Nanobody variants against a bacterial DUF4143 domain-containing protein

Target, the DUF4143 domain-containing protein: MGASWEGFATQQVVAAIEARADECHFWATHAGAELDLLVVRGNRRRGFEIERTESPKTTKSMHIALEDLELDSLDVVHAGQHTFPLSERIRAVAISDITSALDPLG

Starting nanobody, numbered sequentially along the chain: EVQLVESGGGVVQPGGSLRLSCAASGFTFSSYPMYWYRQAAGIERELIASISRNGFALYVDSVKGRFTISRDNSENTMYLQMNSLRAEDTGLYYCARAKPRLVPLFPPPGELAFYWGQGTLVTVSS

Predicted structure:
């Protein structure tokens, strides 16, 4: 049930940005840091973290991912109702907003 | 030590079904994406399906709609449900974990280092 939700949310992200399989990367979790999906398209590196929460917050893990993977942006897809910025390069994206908040071109 | 043990292979008629299992040990299974590869005689191993740690799955076109990859992180086990089997599905099936921490969903052949299981044989014949 919980893992199924995160897998579903990841699938919705990939569909919304029209990512090809060769643009998608998995990152195995590392002490204190995790990222569910990295999409590399040209010189752009977009990270996606999937959290089944209604109250997403920035974490140390997100900042580590931004630096270690050289991300241009990080979207935290969550189970709440609203899409809003968490910090300069990190935003919370409600799962219900994926198609409107995510742009296939970037 | 990383260990991957496949099971569930056998002989089936065309149109039949099999369910493969991969028991994993020696690493934190829930932290890693996992892969199924297969190898027919005289051919290089080919990717057939991948699954992220949270259950997002990808398939090559030749198996899409017929095969389902899944995982049970509490049991350290990955599965491959194979339906509507065809003669061309015959081969040795391997589960795999990539050695690098960042890996494509669709790794090109031979470009990544993997930990492999011993393989389980699937034979589809009339």
């Amino acid at each position: 049930m919980g893992a199924s939700w995160e897998g579903f949310a990841t699938q919705q992200v990939v569909a919304a940005i029209e990512a090809r399989a060769d643009e998608c990367h998995f990152w195995a979790t590392h002490a204190g840091a995790e990222l569910d999906l990295l999409v590399v398209r040209g010189n752009r590196r977009r990270g996606f973290e999937i959290e089944r929460t209604e109250s997403p917050k920035t974490t140390k893990s997100m900042h580590i991912a931004l630096e270690d993977l050289e991300l241009d942006s990080l979207d935290v897809v969550h189970a709440g109702q609203h899409t809003f910025p968490l910090s300069e390069r990190i935003r919370a994206v409600a799962i219900s907003d994926i198609t409107s908040a995510l742009d296939p071109l970037g | 030590e990383v260990q991957l043990v496949e099971s569930g292979g056998g002989v089936v008629q065309p149109g039949g079904s099999l369910r493969l299992s991969c028991a994993a040990s020696g690493f934190t299974f829930s932290s890693y994406p996992m892969y199924w590869y297969r190898q027919a005689a005289g051919i290089e191993r080919e990717l057939i399906a991948s699954i992220s740690r949270n259950g997002f799955a990808l398939y090559v076109d030749s198996v899409k709609g017929r095969f389902t990859i899944s995982r049970d992180n509490s049991e350290n086990t990955m599965y491959l449900q194979m339906n509507s089997l065809r003669a061309e599905d015959t081969g040795l099936y391997y589960c795999a974990r990539a050695k690098p921490r960042l890996v494509p969903l669709f790794p090109p052949p031979g470009e990544l280092a993997f930990y492999w299981g011993q393989g389980t044989l699937v034979t589809v014949s009339s």

All structures were predicted, and each mutation's effect was judged from those predictions rather than measured.

1. P33M, in the binder's CDR1, made the modelled interface deteriorate sharply relative to the starting design, the first incumbent. Pro33 had rested against target Phe26 and Ala28, whereas the methionine variant could not be placed reliably. A long, flexible side chain was probably a poor substitute for the compact, rigid ring.

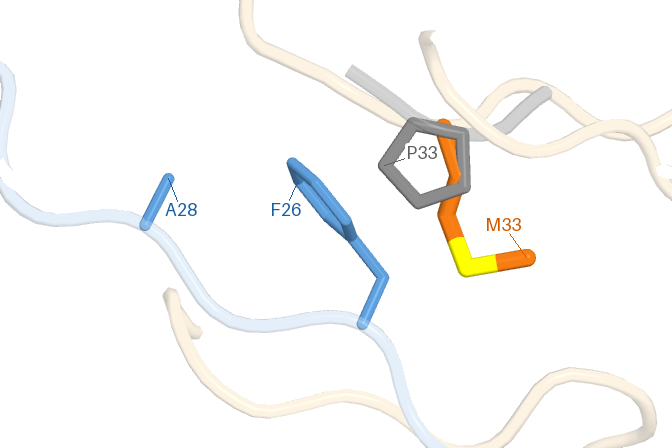
P33M beside target Phe26 and Ala28, with the old side chain gray, the new one orange and target residues blue. Only one of the repeated predictions is pictured each time, with dashes for its possible hydrogen bonds; a bond that most other predictions lack is treated as absent in the text.

2. With N54Y, in CDR2, the modelled interface deteriorated severely. Asn54 had touched target Glu6 and hydrogen-bonded to Thr10, with a backbone bond to Gly7. No dependable complex emerged with tyrosine, whose rigid ring may not have fitted against this helix.

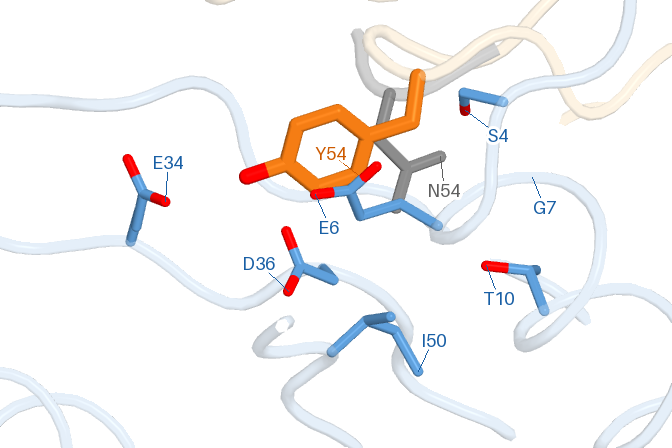
N54Y near target Glu6, Gly7, Thr10 and Asp36.

3. S31N, in CDR1, left the modelled interface essentially unchanged and was not kept. The backbone bond to target Thr29 survived, while serine's additional hydrogen bond to that residue gave way to packing. Binder Arg53 also stopped packing against target Glu34, at no evident net cost.

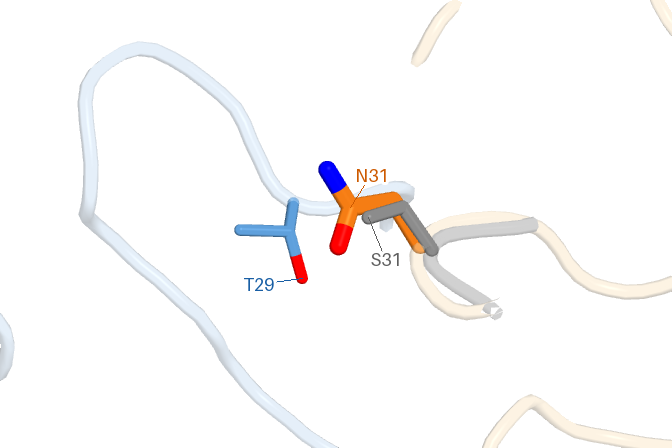
S31N beside target Thr29.

4. The CDR2 mutation S52K caused a large deterioration in the modelled interface. Ser52 had lain against target Phe26, and the lysine variant had no convincing placement. There was probably too little room for a long, charged side chain beside that ring.

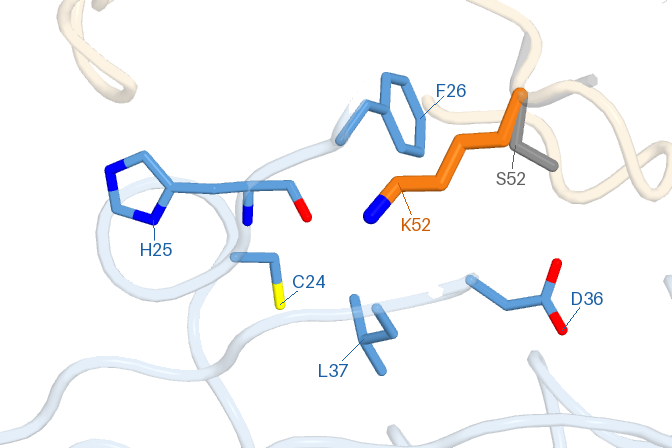
S52K, superimposed on the incumbent's pose, near target His25, Phe26 and Asp36.

5. R53N, in CDR2, improved the modelled interface greatly, and this variant became the incumbent. Arginine had formed salt bridges with target Glu34 and Asp36; asparagine instead hydrogen-bonded to Asp36 and settled against Phe26. Binder Tyr32, Ser52 and Leu102 lost their respective contacts with target Ala28, Phe26 and Leu38. The fit of a short polar side chain apparently counted for more here than charge pairing.

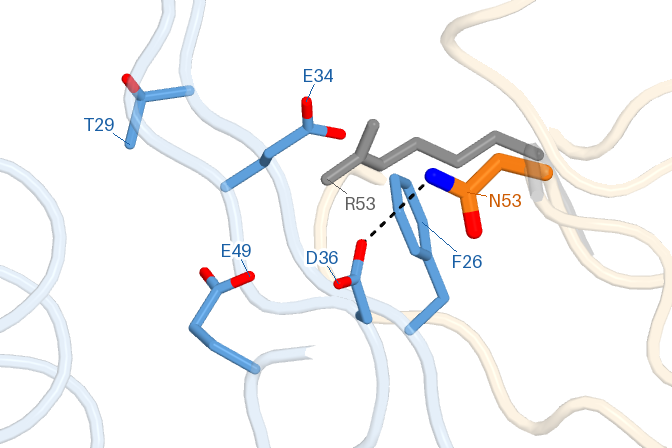
R53N among target Phe26, Glu34 and Asp36.

6. When P33T was combined with R101N in CDR3, the modelled interface deteriorated markedly. Thr33 still met target Phe26, and Asn101 kept the backbone bond to target Ala28, but arginine's packing and hydrogen bond with His30 disappeared. Packing around target Phe26 also shifted, with binder Asn53 leaving and Ser52 and Leu105 arriving. Neither mutation could be blamed alone.

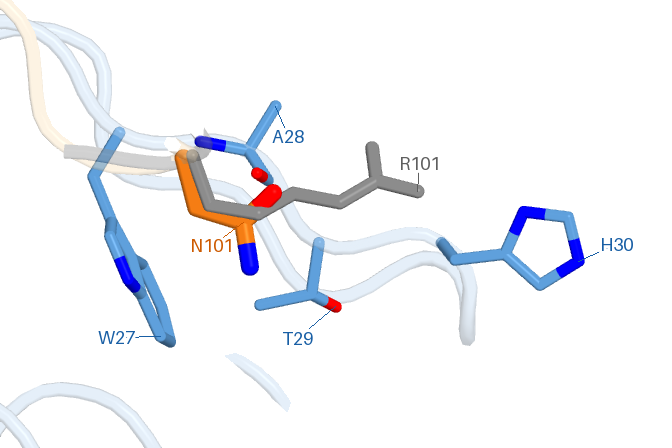
R101N beside target Trp27, Ala28, Thr29 and His30.

7. N54Y, now on the Asn53 background, made the modelled interface deteriorate steeply. Asn54 had engaged target Ser4, Glu6, Gly7 and Thr10, and tyrosine again left the binder's position uncertain. Shortening its neighbour had evidently not made the ring acceptable.

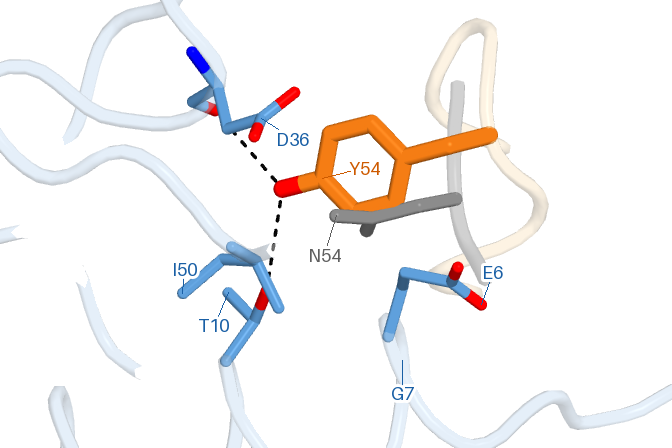
N54Y near target Glu6, Thr10, Asp36 and Ile50.

8. The CDR3 pair R101Y and P104H made the modelled interface deteriorate. Tyr101 retained the backbone bond to target Ala28 and still touched His30, but lost the hydrogen bond to His30 and the packing against Ala28 and Thr29. His104 preserved proline's contact with target His25 and added a hydrogen bond. The losses at 101 seemed the likelier cause, although the mutations were not separated.

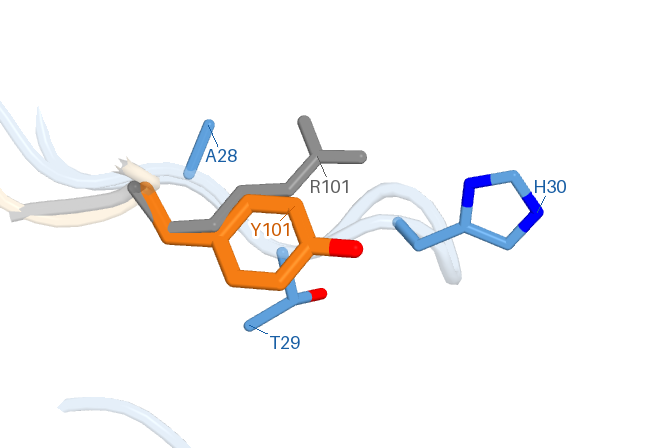
R101Y beside target Ala28, Thr29 and His30.

9. With N53S and F56L together in CDR2, the modelled interface deteriorated badly, and no trustworthy arrangement was found. Asn53 had linked target Phe26 and Asp36, while Phe56 had covered Thr10, Gln11 and Val14 on the target helix. Serine may have been too short, or leucine a poor replacement for the broad ring, or both.

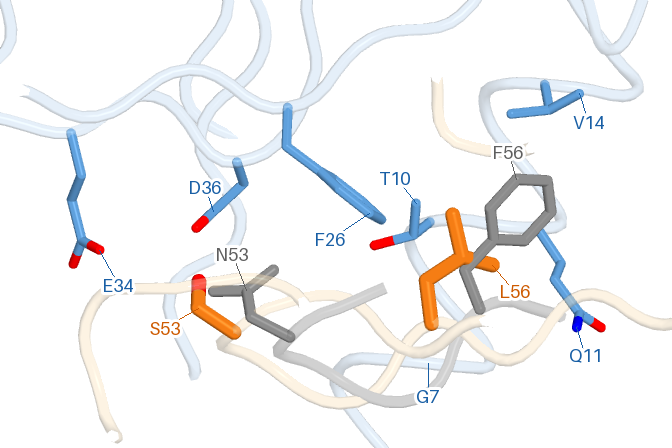
N53S and F56L near target Thr10, Gln11, Val14, Phe26 and Asp36.

10. P33N brought a severe deterioration of the modelled interface. Proline's contact with target Phe26 gave way to an unreliable model. Methionine and asparagine had each failed alone, and threonine in a pair, suggesting that proline's shape or its restraint of CDR1 mattered.

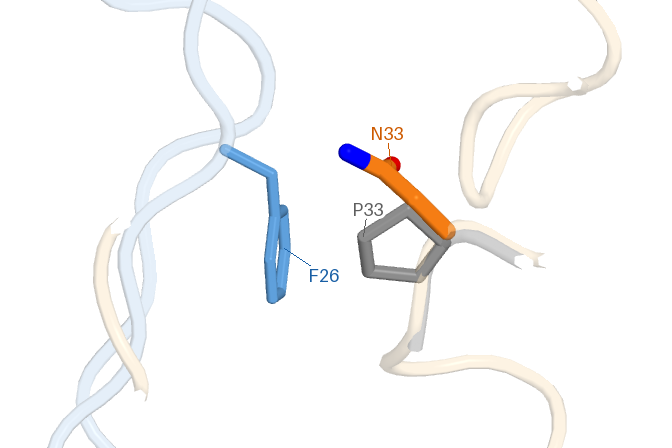
P33N beside target Phe26.

11. After G55Y, in CDR2, the modelled interface held steady, and the incumbent stayed. Glycine had only grazed target Ser4 and Gly7, whereas tyrosine leaned on Ala3. The position had room for a ring, but the added contact brought no clear benefit.

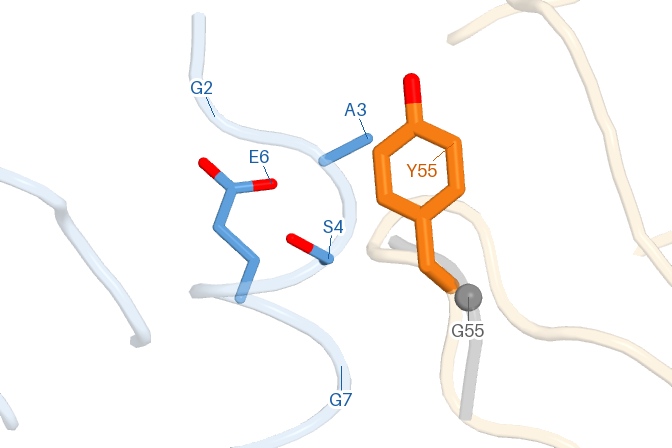
G55Y near target Ala3, Ser4 and Gly7.

12. N54R with P104R improved the modelled interface, and both were carried forward. Arg54 kept the backbone-mediated bonds to target Ser4 and Gly7 and gave up the bond to Thr10, gaining a salt bridge with Asp36 and a hydrogen bond to the Ile50 backbone. Arg104 stayed against target His25, as proline had, and also reached Asp22, bonding to its backbone. Long, flexible cations plausibly suited these acidic surroundings, but either mutation could have supplied the gain.

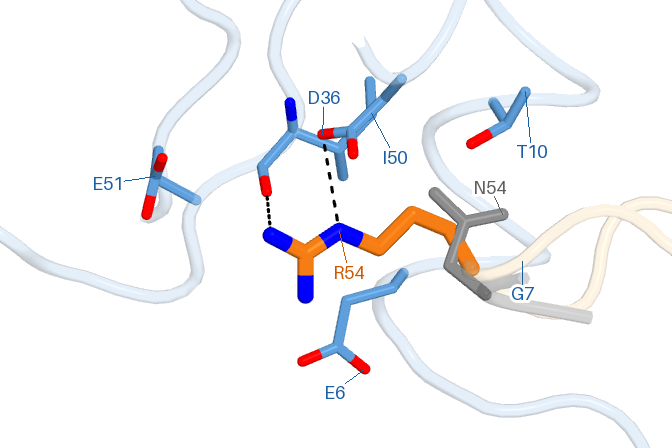
N54R among target Glu6, Gly7, Asp36 and Ile50.

13. With L102F, in CDR3, the modelled interface improved, giving a new incumbent. Leucine had contacted target His25 and Trp27; phenylalanine kept both and extended to Leu38 and Leu69. The larger ring probably filled this mostly hydrophobic patch better, outweighing the loss of packing between binder Val103 and target Phe26.

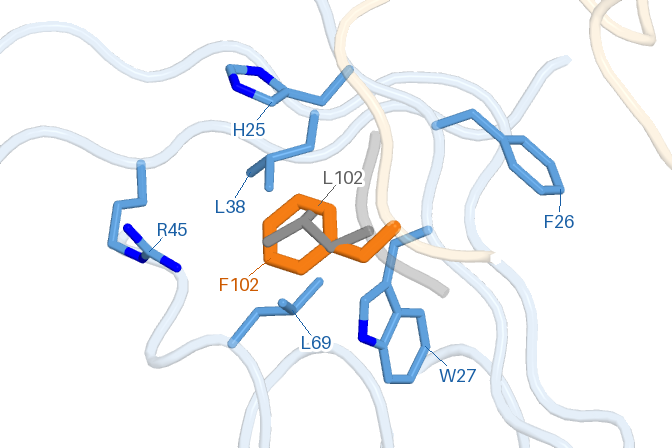
L102F among target His25, Trp27, Leu38 and Leu69.

14. Pairing the reversion R54N with F56I made the modelled interface deteriorate drastically. Arg54 had reached target Asp36 and Ile50, and Phe56 had lain along the target helix, but the variant's contacts were too uncertain to read. Because earlier incumbents had accommodated Asn54, suspicion fell on the branched isoleucine, although it was never tested alone.

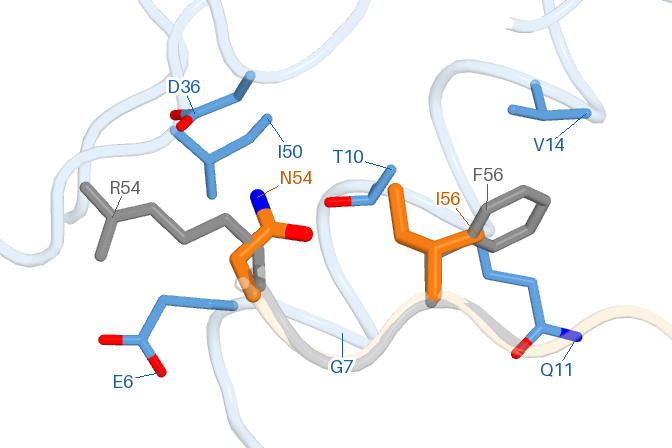
R54N and F56I, superimposed on the incumbent's pose, near target Thr10, Val14, Asp36 and Ile50.

15. F56Y made no appreciable difference to the modelled interface and was not adopted. Tyrosine covered target Thr10, Gln11 and Val14 just as phenylalanine had. Set beside the paired variants containing leucine or isoleucine, this suggested that the helix face preferred an aromatic ring, with or without a hydroxyl.

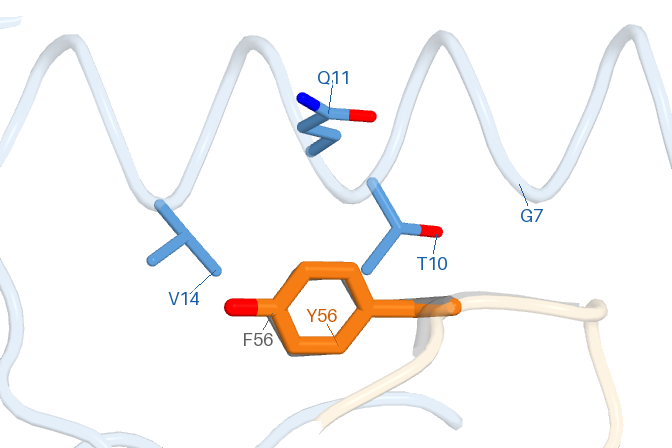
F56Y against target Thr10, Gln11 and Val14.

16. With R54V, the modelled interface was about the same, so arginine stayed. Valine lost the salt bridge to target Asp36 and the contacts with Ile50, yet kept the bonds to Ser4 and Gly7 and still touched Glu6 and Asp36. The salt bridge therefore looked dispensable, which cautioned against crediting it for the gain in variant 12.

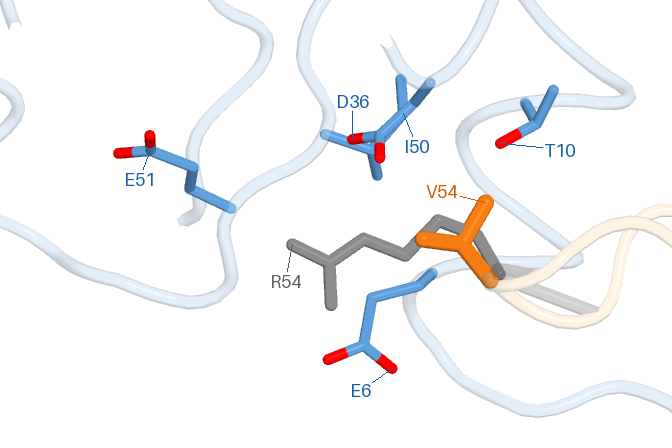
R54V near target Glu6, Asp36 and Ile50.

17. N53Y together with F102M led to a large deterioration in the modelled interface, leaving no credible binding geometry. Tyrosine may have crowded the space Asn53 occupied by target Phe26 and Asp36, while methionine lacked the ring that had spanned target His25, Trp27, Leu38 and Leu69. Their separate effects could not be resolved.

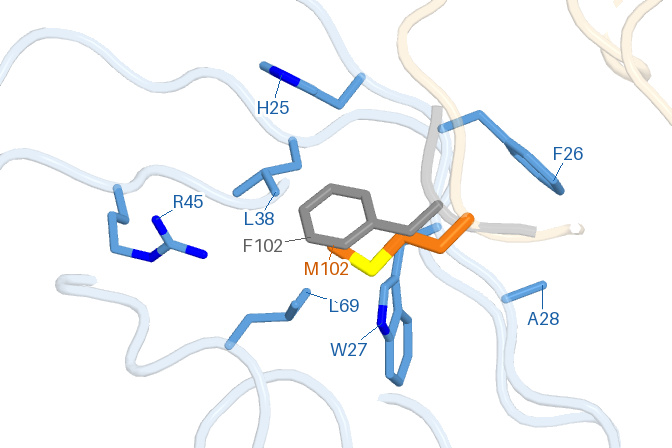
F102M near target His25, Trp27, Leu38 and Leu69.

18. S31G left the modelled interface much as it was, and the incumbent stood. Ser31 by now only brushed target Phe26 and Glu34, and glycine retained just a marginal contact with Phe26. As with S31N, this side chain appeared to matter little.

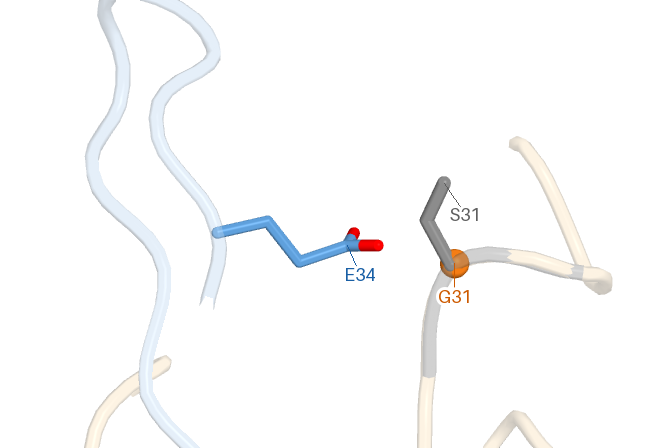
S31G near target Glu34.

19. Under the charge reversal R101E, the modelled interface deteriorated strongly. Glutamate kept arginine's backbone bond and packing with target Ala28, and added contact with Thr29 and a bond to the His30 backbone; binder Val103 also regained its packing against target Phe26. These contacts did not explain the result. Repulsion from nearby target Glu34 was one possibility.

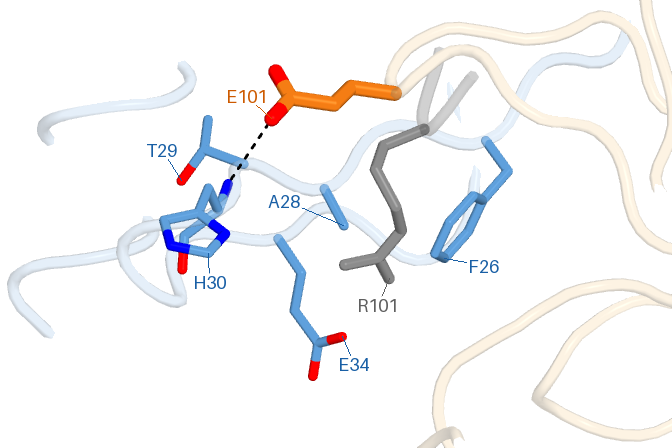
R101E near target Ala28, Thr29, His30 and Glu34.

The best design overall was variant 13, which carried R53N, N54R, L102F and P104R. Its modelled interface was confidently predicted and greatly improved over the start.

Final sequence: EVQLVESGGGVVQPGGSLRLSCAASGFTFSSYPMYWYRQAAGIERELIASISNRGFALYVDSVKGRFTISRDNSENTMYLQMNSLRAEDTGLYYCARAKPRFVRLFPPPGELAFYWGQGTLVTVSS

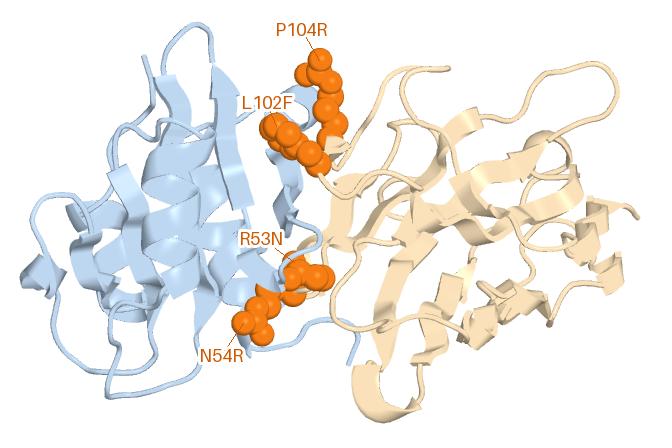
The final complex, with the target pale blue, the binder pale orange and the side chains changed from the start as orange spheres.

Against this target, the predictions favored a CDR3 running along the target's Cys24 to Ala28 strand, held by backbone bonds from binder residues 101, 103 and 105. They preferred phenylalanine to leucine at 102, where it reached target Leu38 and Leu69, and favored keeping Arg101. Binder Arg104 fitted beside target Asp22, although its own contribution was never isolated. Binder Leu58 and Phe106 both met target Ala21 but were not varied.

In the binder's other loops, the predictions favored Pro33 against target Phe26, the short polar Asn53 between target Phe26 and Asp36, and phenylalanine or tyrosine at 56 on the target helix. Position 54 accepted arginine or valine with its backbone bonds intact, while 31 and 55 were indifferent to the changes tried. The predictions argued against replacing Pro33, and against lysine at 52, a return to arginine at 53, tyrosine at 54 and glutamate at 101. Aliphatic residues at 56 and serine or tyrosine at 53 also looked unfavorable, though only on the evidence of paired mutations.